# Antibody Fv substitutions against a Dethiosulfovibrio DUF6883 protein

The target is a DUF6883 domain-containing protein from Dethiosulfovibrio, possibly a single domain of it.

Target sequence: MASLNNLTIEIPEAKIFRYALNEQHPSGKHKAFVFESVLGFNSSNGDKLIEKIKAAVLQNVDRLTEKGRTPDGSLRYELILEIEGENGRVAKVLTAWQKIGSTLRLVTIHVCKNR

Starting Fv, with heavy (H:) and light (L:) chains each numbered sequentially and target residues left unprefixed: VH: QVQLQQPGAELVKPGASVKLSCKASGYTFTEFAMHWVKQRPGRGLEWIGRIAPRYGTAKYNEKFKSKATLTVDKPSSTAYMQLSSLTSEDSAVYYCARYSGQRNGQLAYWGQGTTLTVSS VL: QAVVTQESALTTSPGETVTLTCRSSTGAVTTFNNANWVQEKPDHLFTGLIGGTSSRFPGVPARFSGSLIGDKAALTITGAQTEDEAIYFCALRYIGHWVFGGGTKLTVL

Predicted starting complex, target first:
Amino acid sequence: MASLNNLTIEIPEAKIFRYALNEQHPSGKHKAFVFESVLGFNSSNGDKLIEKIKAAVLQNVDRLTEKGRTPDGSLRYELILEIEGENGRVAKVLTAWQKIGSTLRLVTIHVCKNR
Amino acid sequence: QVQLQQPGAELVKPGASVKLSCKASGYTFTEFAMHWVKQRPGRGLEWIGRIAPRYGTAKYNEKFKSKATLTVDKPSSTAYMQLSSLTSEDSAVYYCARYSGQRNGQLAYWGQGTTLTVSS
Amino acid sequence: QAVVTQESALTTSPGETVTLTCRSSTGAVTTFNNANWVQEKPDHLFTGLIGGTSSRFPGVPARFSGSLIGDKAALTITGAQTEDEAIYFCALRYIGHWVFGGGTKLTVL
């Protein structure tokens, strides 16, 4: 495994507010419902979800799992994070990333259905 | 209704270990983190850590990493905190606490506390 | 490591408005800190009042309100009552942990 030192974590606001927490998104609305019902995240507090994911991935860099390449040739990674929601519930969240130079950029998130 | 039941008192000798309990009822135990807090007279409150019962994973205040170990027993809906190598500095009231379940509702439910006395 | 600072004591009278403050040594308190206010009455009776800066827990009287004022979190009691005499702790969340203030002893005379 190549070293993942000195990573910059990038979470585009659109991935959070326009997809994962957007109840009106055609393909993402079920994710938004689950994030709110399970962890208490919605568009009004999505900045806290961003902060929690950034902190958690930096603490768990050694667990990033390589998952092939994006169409532009960038390496893809996945990491399942335990996230304590604003409501006090704890659940696993799958996070998918692409590595662009020293930047790890979020591709998608969802709450895992496992218990 | 959410209830967090703790024994009222524990008396232990220096150098020993003790395992403090917090029995939860009125909700699904595995859905919520359990937080632990220390109170000494005149010293205010100190957050010790929290445990996620579904996964058995804990996070600690660095100050308490070598002192406290958080565990759970899922069948009994009970959270535990073990304190090791006890000294008089460990004499305190220890609380378990849980978030309310509201989106912005933290530290709403508190146990009544266990008074730990470490005495020779 | 962050230090959370509160007034050690405040005195008010029934019917008066009093504001307790909560300061972080790391900078301005923001909504990311999820300021919590907890009331301690005699015999170690803890009751959560406010979470997430301004959200009252169920059953908490409307005279209690939480806010950000300047760089601090604040608990305001509008129309204090004699039963509000207690110790009030704020707690601020940082990445991965909570830090409590030292508590404010409120006296209502």

All structures and outcomes here are computed predictions, and none has been tested experimentally.

## H:R54E

H:R54E, in CDR-H2, leaves predicted binding about the same. The arginine hydrogen-bonds to the backbone of V90, whereas the glutamate only grazes R115, and L:I95 loses contact with E51. The bond to V90 seems dispensable, but the starting design remains the running best.

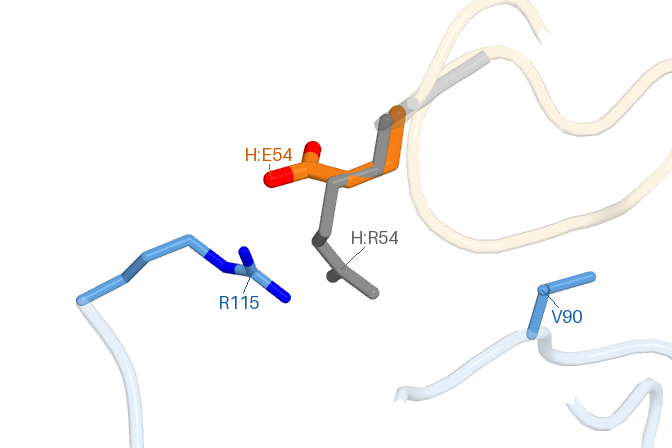
H:R54E near V90 and R115, with the old side chain gray, the new one orange and target residues blue. In every panel, a dashed line is a polar contact in that particular model; the description keeps to bonds found in a majority of the models.

## H:R54M + H:T57N

This CDR-H2 pair comes out far behind in the prediction. The variant has no reliable placement on the target, so its contacts cannot be read. H:T57 normally rests against E82 and hydrogen-bonds to it. Since position 54 tolerates glutamate, losing the threonine is the likelier cause, though neither substitution is isolated.

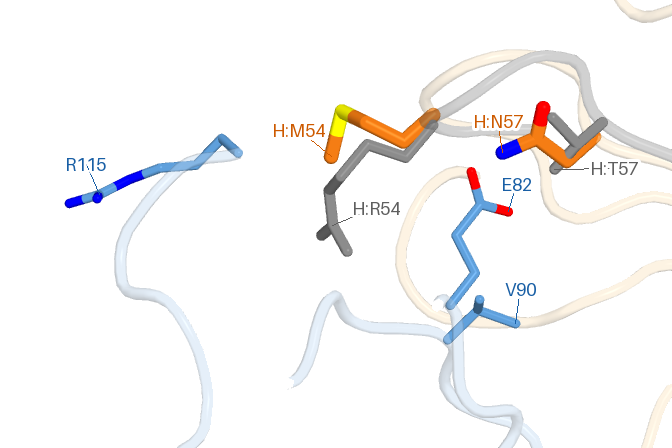
H:R54M + H:T57N overlaid on the earlier pose, with E82, V90 and R115.

## H:Y55R + H:R103K

Together, H:Y55R and H:R103K are predicted to impair binding severely. The model no longer settles on a complex. In the running best, H:Y55 of CDR-H2 lies across the strand residues E82, V90, A91 and K92, while H:R103 of CDR-H3 forms a salt bridge with E36 and touches G40, N42 and N45. Losing either the aromatic ring or arginine's broad hydrogen-bonding group could be responsible.

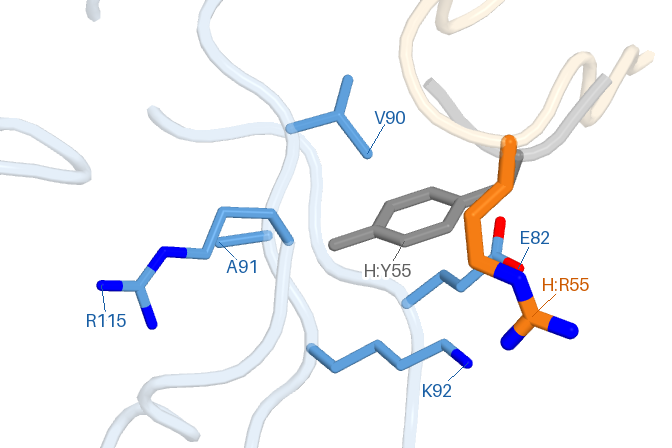
H:Y55R overlaid on the earlier pose, with E82, V90, A91, K92 and R115.

## H:F32L + L:F32W

The variant with H:F32L in CDR-H1 and L:F32W in CDR-L1 is expected to reduce affinity sharply. Its position on the target is uncertain. H:F32 ordinarily covers G88 and R89, and L:F32 meets D47, K48 and E51 on a helix. Leucine may cover the strand poorly, or tryptophan may crowd the helix.

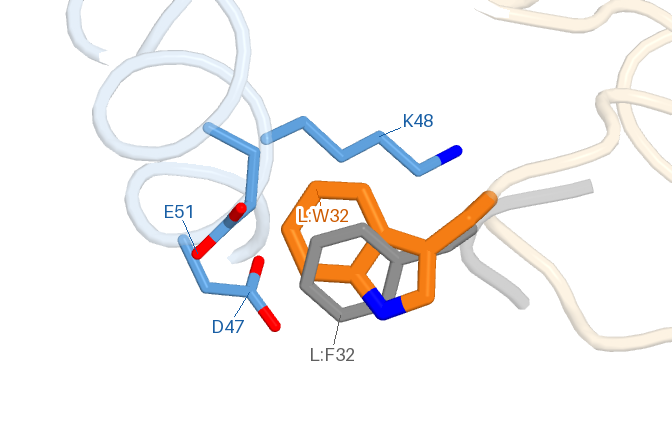
L:F32W beside D47, K48 and E51.

## H:E31V + L:F32L

With H:E31V in CDR-H1 and L:F32L, the design comes out ahead in the prediction. H:V31 gives up the salt bridge with R89 but sits against that residue and makes a backbone-to-backbone hydrogen bond with V90. L:L32 keeps D47 and K48, though E51 drops out in this model. Elsewhere, H:Y55 reaches R115, H:N104 hydrogen-bonds to K48, and H:R54 releases V90.

Close backbone pairing may be worth more than an exposed salt bridge, but the light-chain substitution could also account for the gain. Both enter the running best.

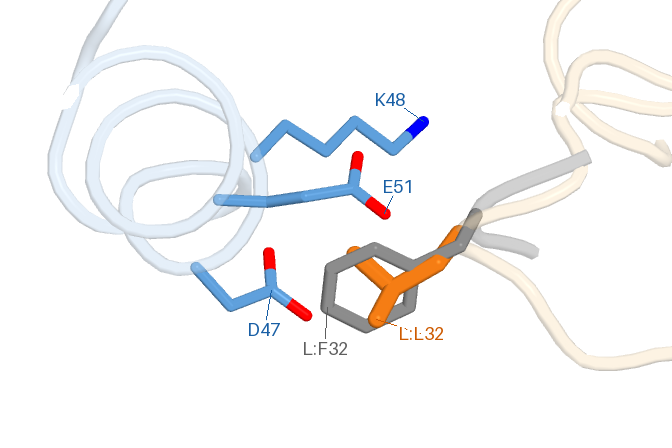
L:F32L beside D47, K48 and E51.

## H:H35N + H:A52M

A steep drop in affinity is expected for H:H35N in CDR-H1 combined with H:A52M in CDR-H2. No dependable binding mode emerges. H:H35 had hydrogen-bonded to E84, and the small H:A52 had fitted against V90. Asparagine may fall short of the glutamate, and methionine may push the strand away.

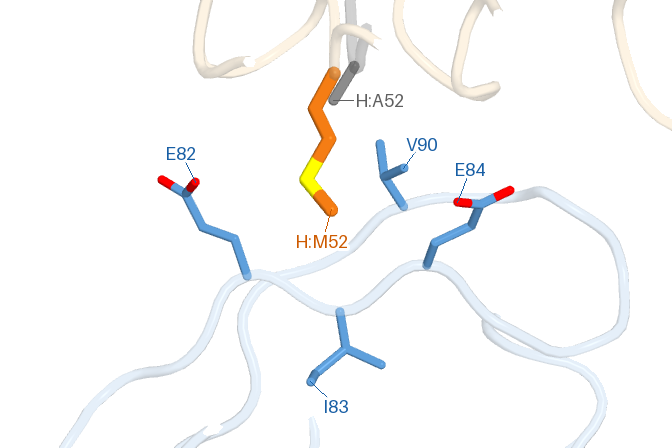
H:A52M near E82, I83, E84 and V90.

## H:F32L + H:Y99W

H:F32L paired with H:Y99W in CDR-H3 falls far behind in the prediction. The model cannot place the Fv with any certainty. Both original rings touch G88, with H:F32 also meeting R89 and H:Y99 meeting N87. Glycine leaves the backbone exposed, a surface that suits flat rings. H:F32L now appears in two heavily penalized variants, which makes it a suspect without isolating it.

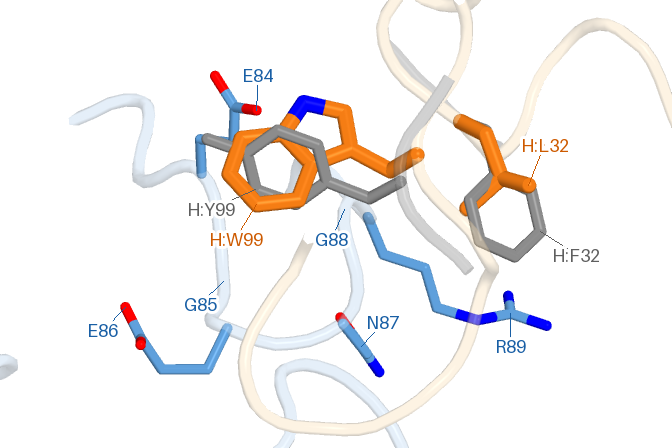
H:F32L + H:Y99W with the target stretch from E84 to R89.

## H:A108S

H:A108S, in CDR-H3, is predicted to improve binding. Neither alanine nor serine has a persistent contact with the target here. However, H:N104 and H:G105 gain backbone hydrogen bonds with the backbone of E86, and H:R54 bonds to N114, while H:Y55 leaves R115 and H:N104 leaves K48. The serine may act indirectly, favoring a CDR-H3 shape that pairs with the E86 loop. It joins the running best.

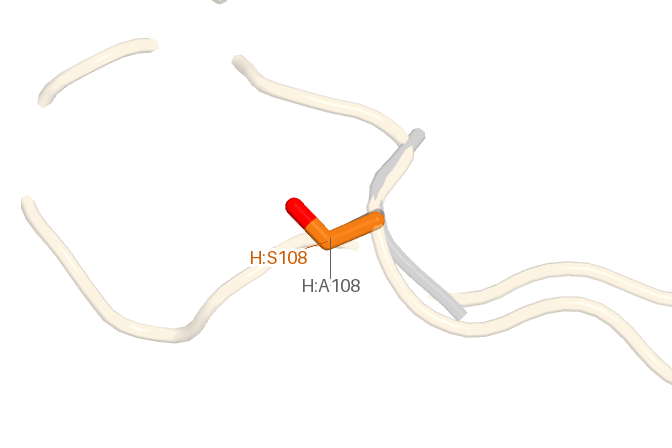
H:A108S, with no target residue close enough to be drawn.

## H:T57Y + H:Y99H

Predicted binding is badly impaired by H:T57Y + H:Y99H. The resulting complex is too uncertain to interpret. Tyrosine may be too bulky for the spot where H:T57 bonds to E82, and histidine offers N87 and G88 a smaller, more polar ring than H:Y99 does. Their effects cannot be separated.

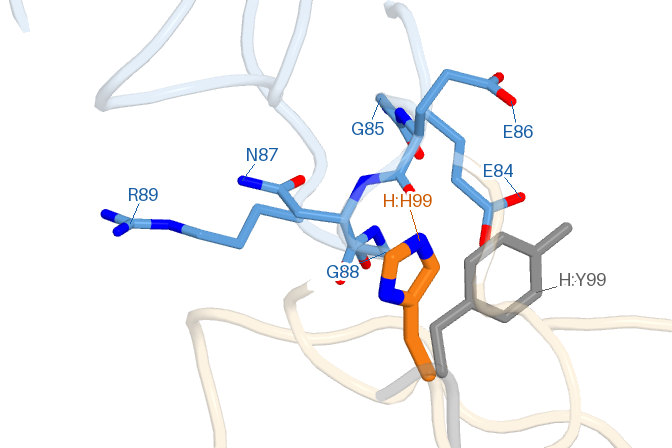
H:Y99H overlaid on the earlier pose, with the stretch from E84 to R89.

## L:L32N

On its own, L:L32N is expected to reduce affinity greatly. The Fv loses its well-defined placement. In the running best, L:L32 lies against D47, K48 and E51. Asparagine is similar in size but polar, which suggests that this charged helix needs a nonpolar partner against the carbon portions of its side chains.

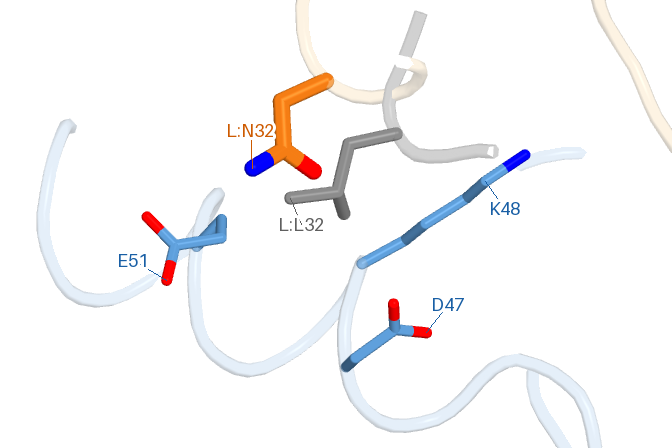
L:L32N beside D47, K48 and E51.

## H:Y55H + H:Y99F

The prediction puts H:Y55H + H:Y99F far behind the running best. H:H55 touches and hydrogen-bonds to K92 but loses the tyrosine's coverage of E82, V90 and A91. H:F99 keeps G88 and loses N87. H:T57 no longer nestles against E82, and the bonds from H:R54 to N114 and H:N104 to E86 disappear. A new salt bridge between L:R93 and E51 apparently cannot make up for the thinner contact along the strands.

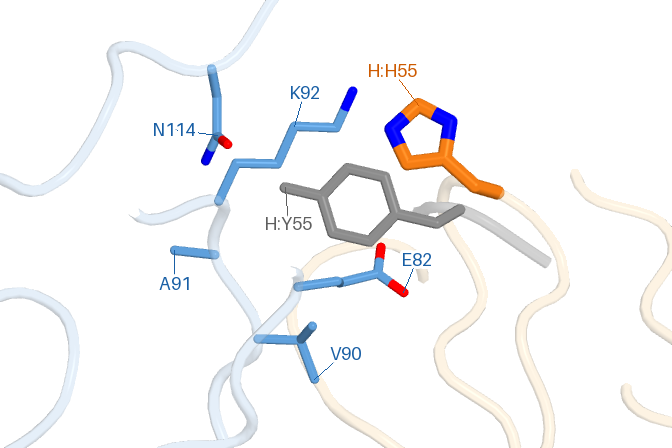
H:Y55H near E82, V90, A91, K92 and N114.

## L:T31Y

L:T31Y, in CDR-L1, comes out behind in the prediction. The threonine skims D47 and K48, and the larger tyrosine only skims K48. H:R50 gains a salt bridge with E82, while H:N104 loses its backbone bond with E86. The ring adds no evident packing, but these small shifts do not clearly explain the decline.

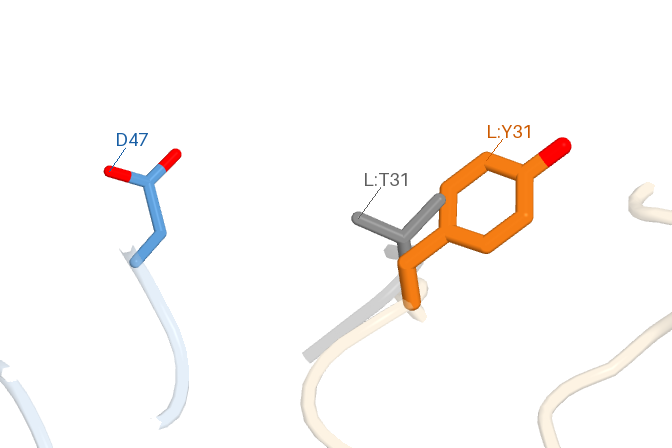
L:T31Y near D47.

## H:Y99N + L:N34D

Combining H:Y99N with L:N34D in CDR-L1 is predicted to impair binding. H:N99 still meets N87 and G88 and adds a hydrogen bond to the E86 backbone. L:N34 had hydrogen-bonded to both K48 and E86, whereas L:D34 forms a salt bridge with K48 but brings negative charge close to E86. H:G101 also loses its backbone bond with N87, and H:R103 withdraws from G40 and N42. Charge repulsion and a loosened CDR-H3 are both plausible causes.

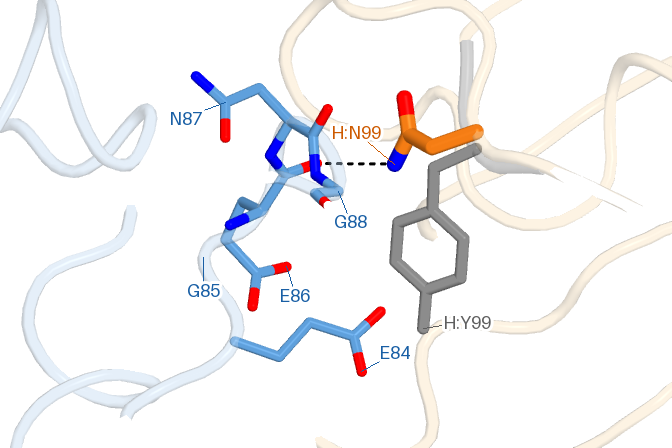
H:Y99N with E84, G85, E86, N87 and G88.

## H:T28N + H:R54E + H:N104F + L:I95R

These four substitutions together are expected to enhance affinity. Position H:28 in CDR-H1 has no lasting target contact before or after. H:E54 gives up the bond to N114, and H:F104 only brushes E86, where asparagine had a backbone bond. In CDR-L3, L:I95 had rested against E51, while L:R95 lightly touches E51 and A55.

H:R103 loses its salt bridge with E36 and gains a hydrogen bond to S44. L:N34 loses its bond to K48, and L:R93 now lies near that like-charged lysine. Arginine at L:95 may complement E51, but the contacts do not explain the gain, and no one substitution can be credited. All four pass into the running best.

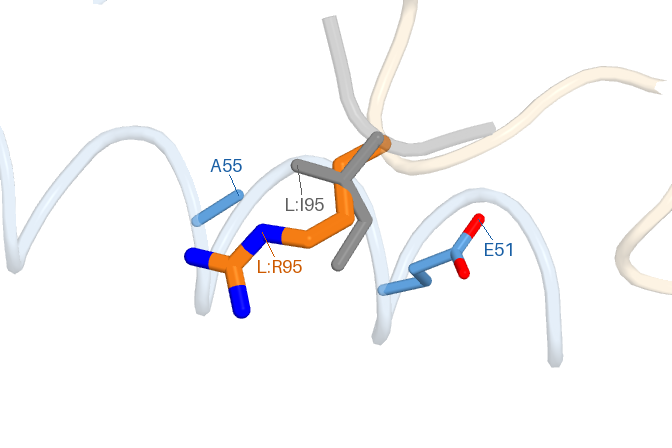
L:I95R near E51 and A55.

## H:Y55L

A large loss of affinity is predicted for H:Y55L. The model finds no convincing arrangement of the complex. Leucine is hydrophobic but lacks the flat ring and hydroxyl of the tyrosine that spans E82, V90, A91 and K92, so hydrophobicity alone appears insufficient here.

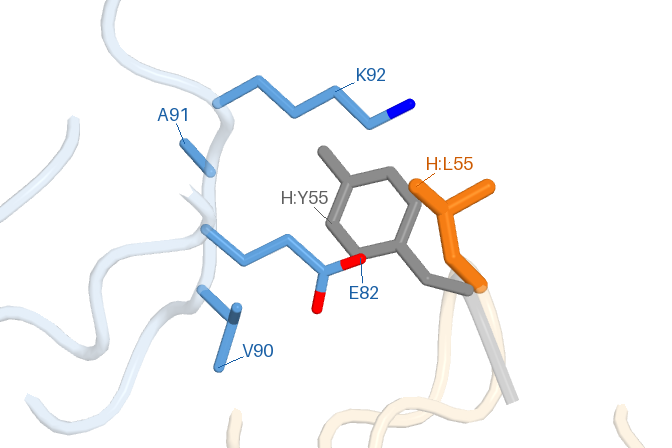
H:Y55L overlaid on the earlier pose, with E82, V90, A91 and K92.

## H:Y55N

H:Y55N comes out far behind in the prediction. Again the binding mode is unresolved. Asparagine can hydrogen-bond but is probably too small to cover the patch from E82 to K92. Together with the leucine, histidine and arginine variants, this points to a need for tyrosine's broad aromatic surface.

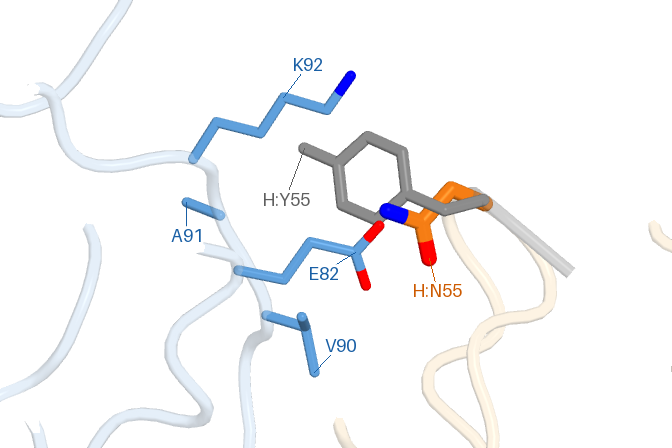
H:Y55N overlaid on the earlier pose, with E82, V90, A91 and K92.

## H:F104L

H:F104L is expected to reduce affinity. Phenylalanine has only a glancing contact with E86, while leucine restores the backbone-to-backbone hydrogen bond there. The contacts therefore do not account for the result, and an added hydrogen bond need not mean a better design. H:F104 stays.

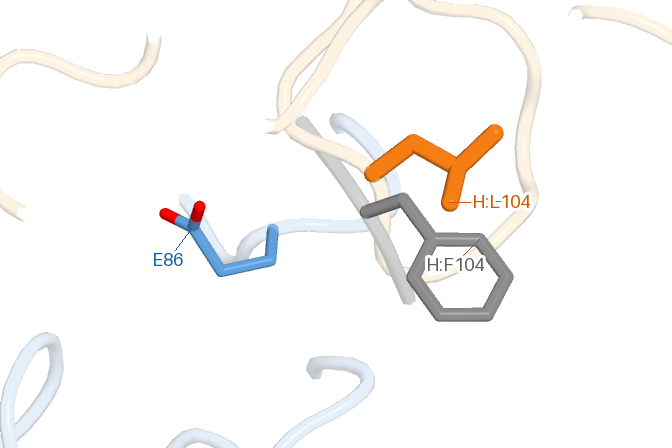
H:F104L beside E86.

## What the predictions favor against this target

The best design overall carries H:T28N + H:E31V + H:R54E + H:N104F + H:A108S + L:F32L + L:I95R. It comes out far ahead of the start in the prediction, and its interface is modelled with confidence.

Final sequences: VH: QVQLQQPGAELVKPGASVKLSCKASGYNFTVFAMHWVKQRPGRGLEWIGRIAPEYGTAKYNEKFKSKATLTVDKPSSTAYMQLSSLTSEDSAVYYCARYSGQRFGQLSYWGQGTTLTVSS VL: QAVVTQESALTTSPGETVTLTCRSSTGAVTTLNNANWVQEKPDHLFTGLIGGTSSRFPGVPARFSGSLIGDKAALTITGAQTEDEAIYFCALRYRGHWVFGGGTKLTVL

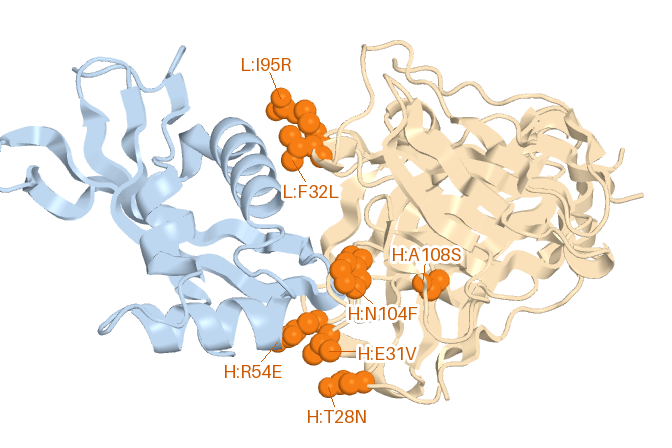
The final complex, with the target pale blue, the Fv pale orange and side chains that differ from the start shown as orange spheres.

The predictions favor a heavy chain that follows the target's strands and loop from E82 to K92. Backbone hydrogen bonds join H:V31 to V90, H:A33 to G88, H:G101 to N87 and H:G105 to E86. Serine at H:108 appears to support this pairing from outside the interface.

The clearest side-chain preferences are tyrosine at H:55, over E82, V90, A91 and K92, and a nonpolar residue such as leucine at L:32, against the helix at D47, K48 and E51. Evidence from paired substitutions also favors keeping the rings of H:F32 and H:Y99 over G88, a small H:A52 against V90, and H:R103 along the loop from G40 to N45. The target's glutamates are met by hydrogen-bond donors or positive charge: H:T57 at E82, H:H35 and H:R50 at E84, and L:N34 and L:R93 at E86. H:54 accepts either charge, and the salt bridges to R89 and E36 seem expendable.

The predictions disfavor smaller side chains at H:55, asparagine at L:32, tyrosine at L:31 and leucine in place of H:F104. More tentatively, they argue against extra bulk at H:52 or H:57 and against negative charge beside E86.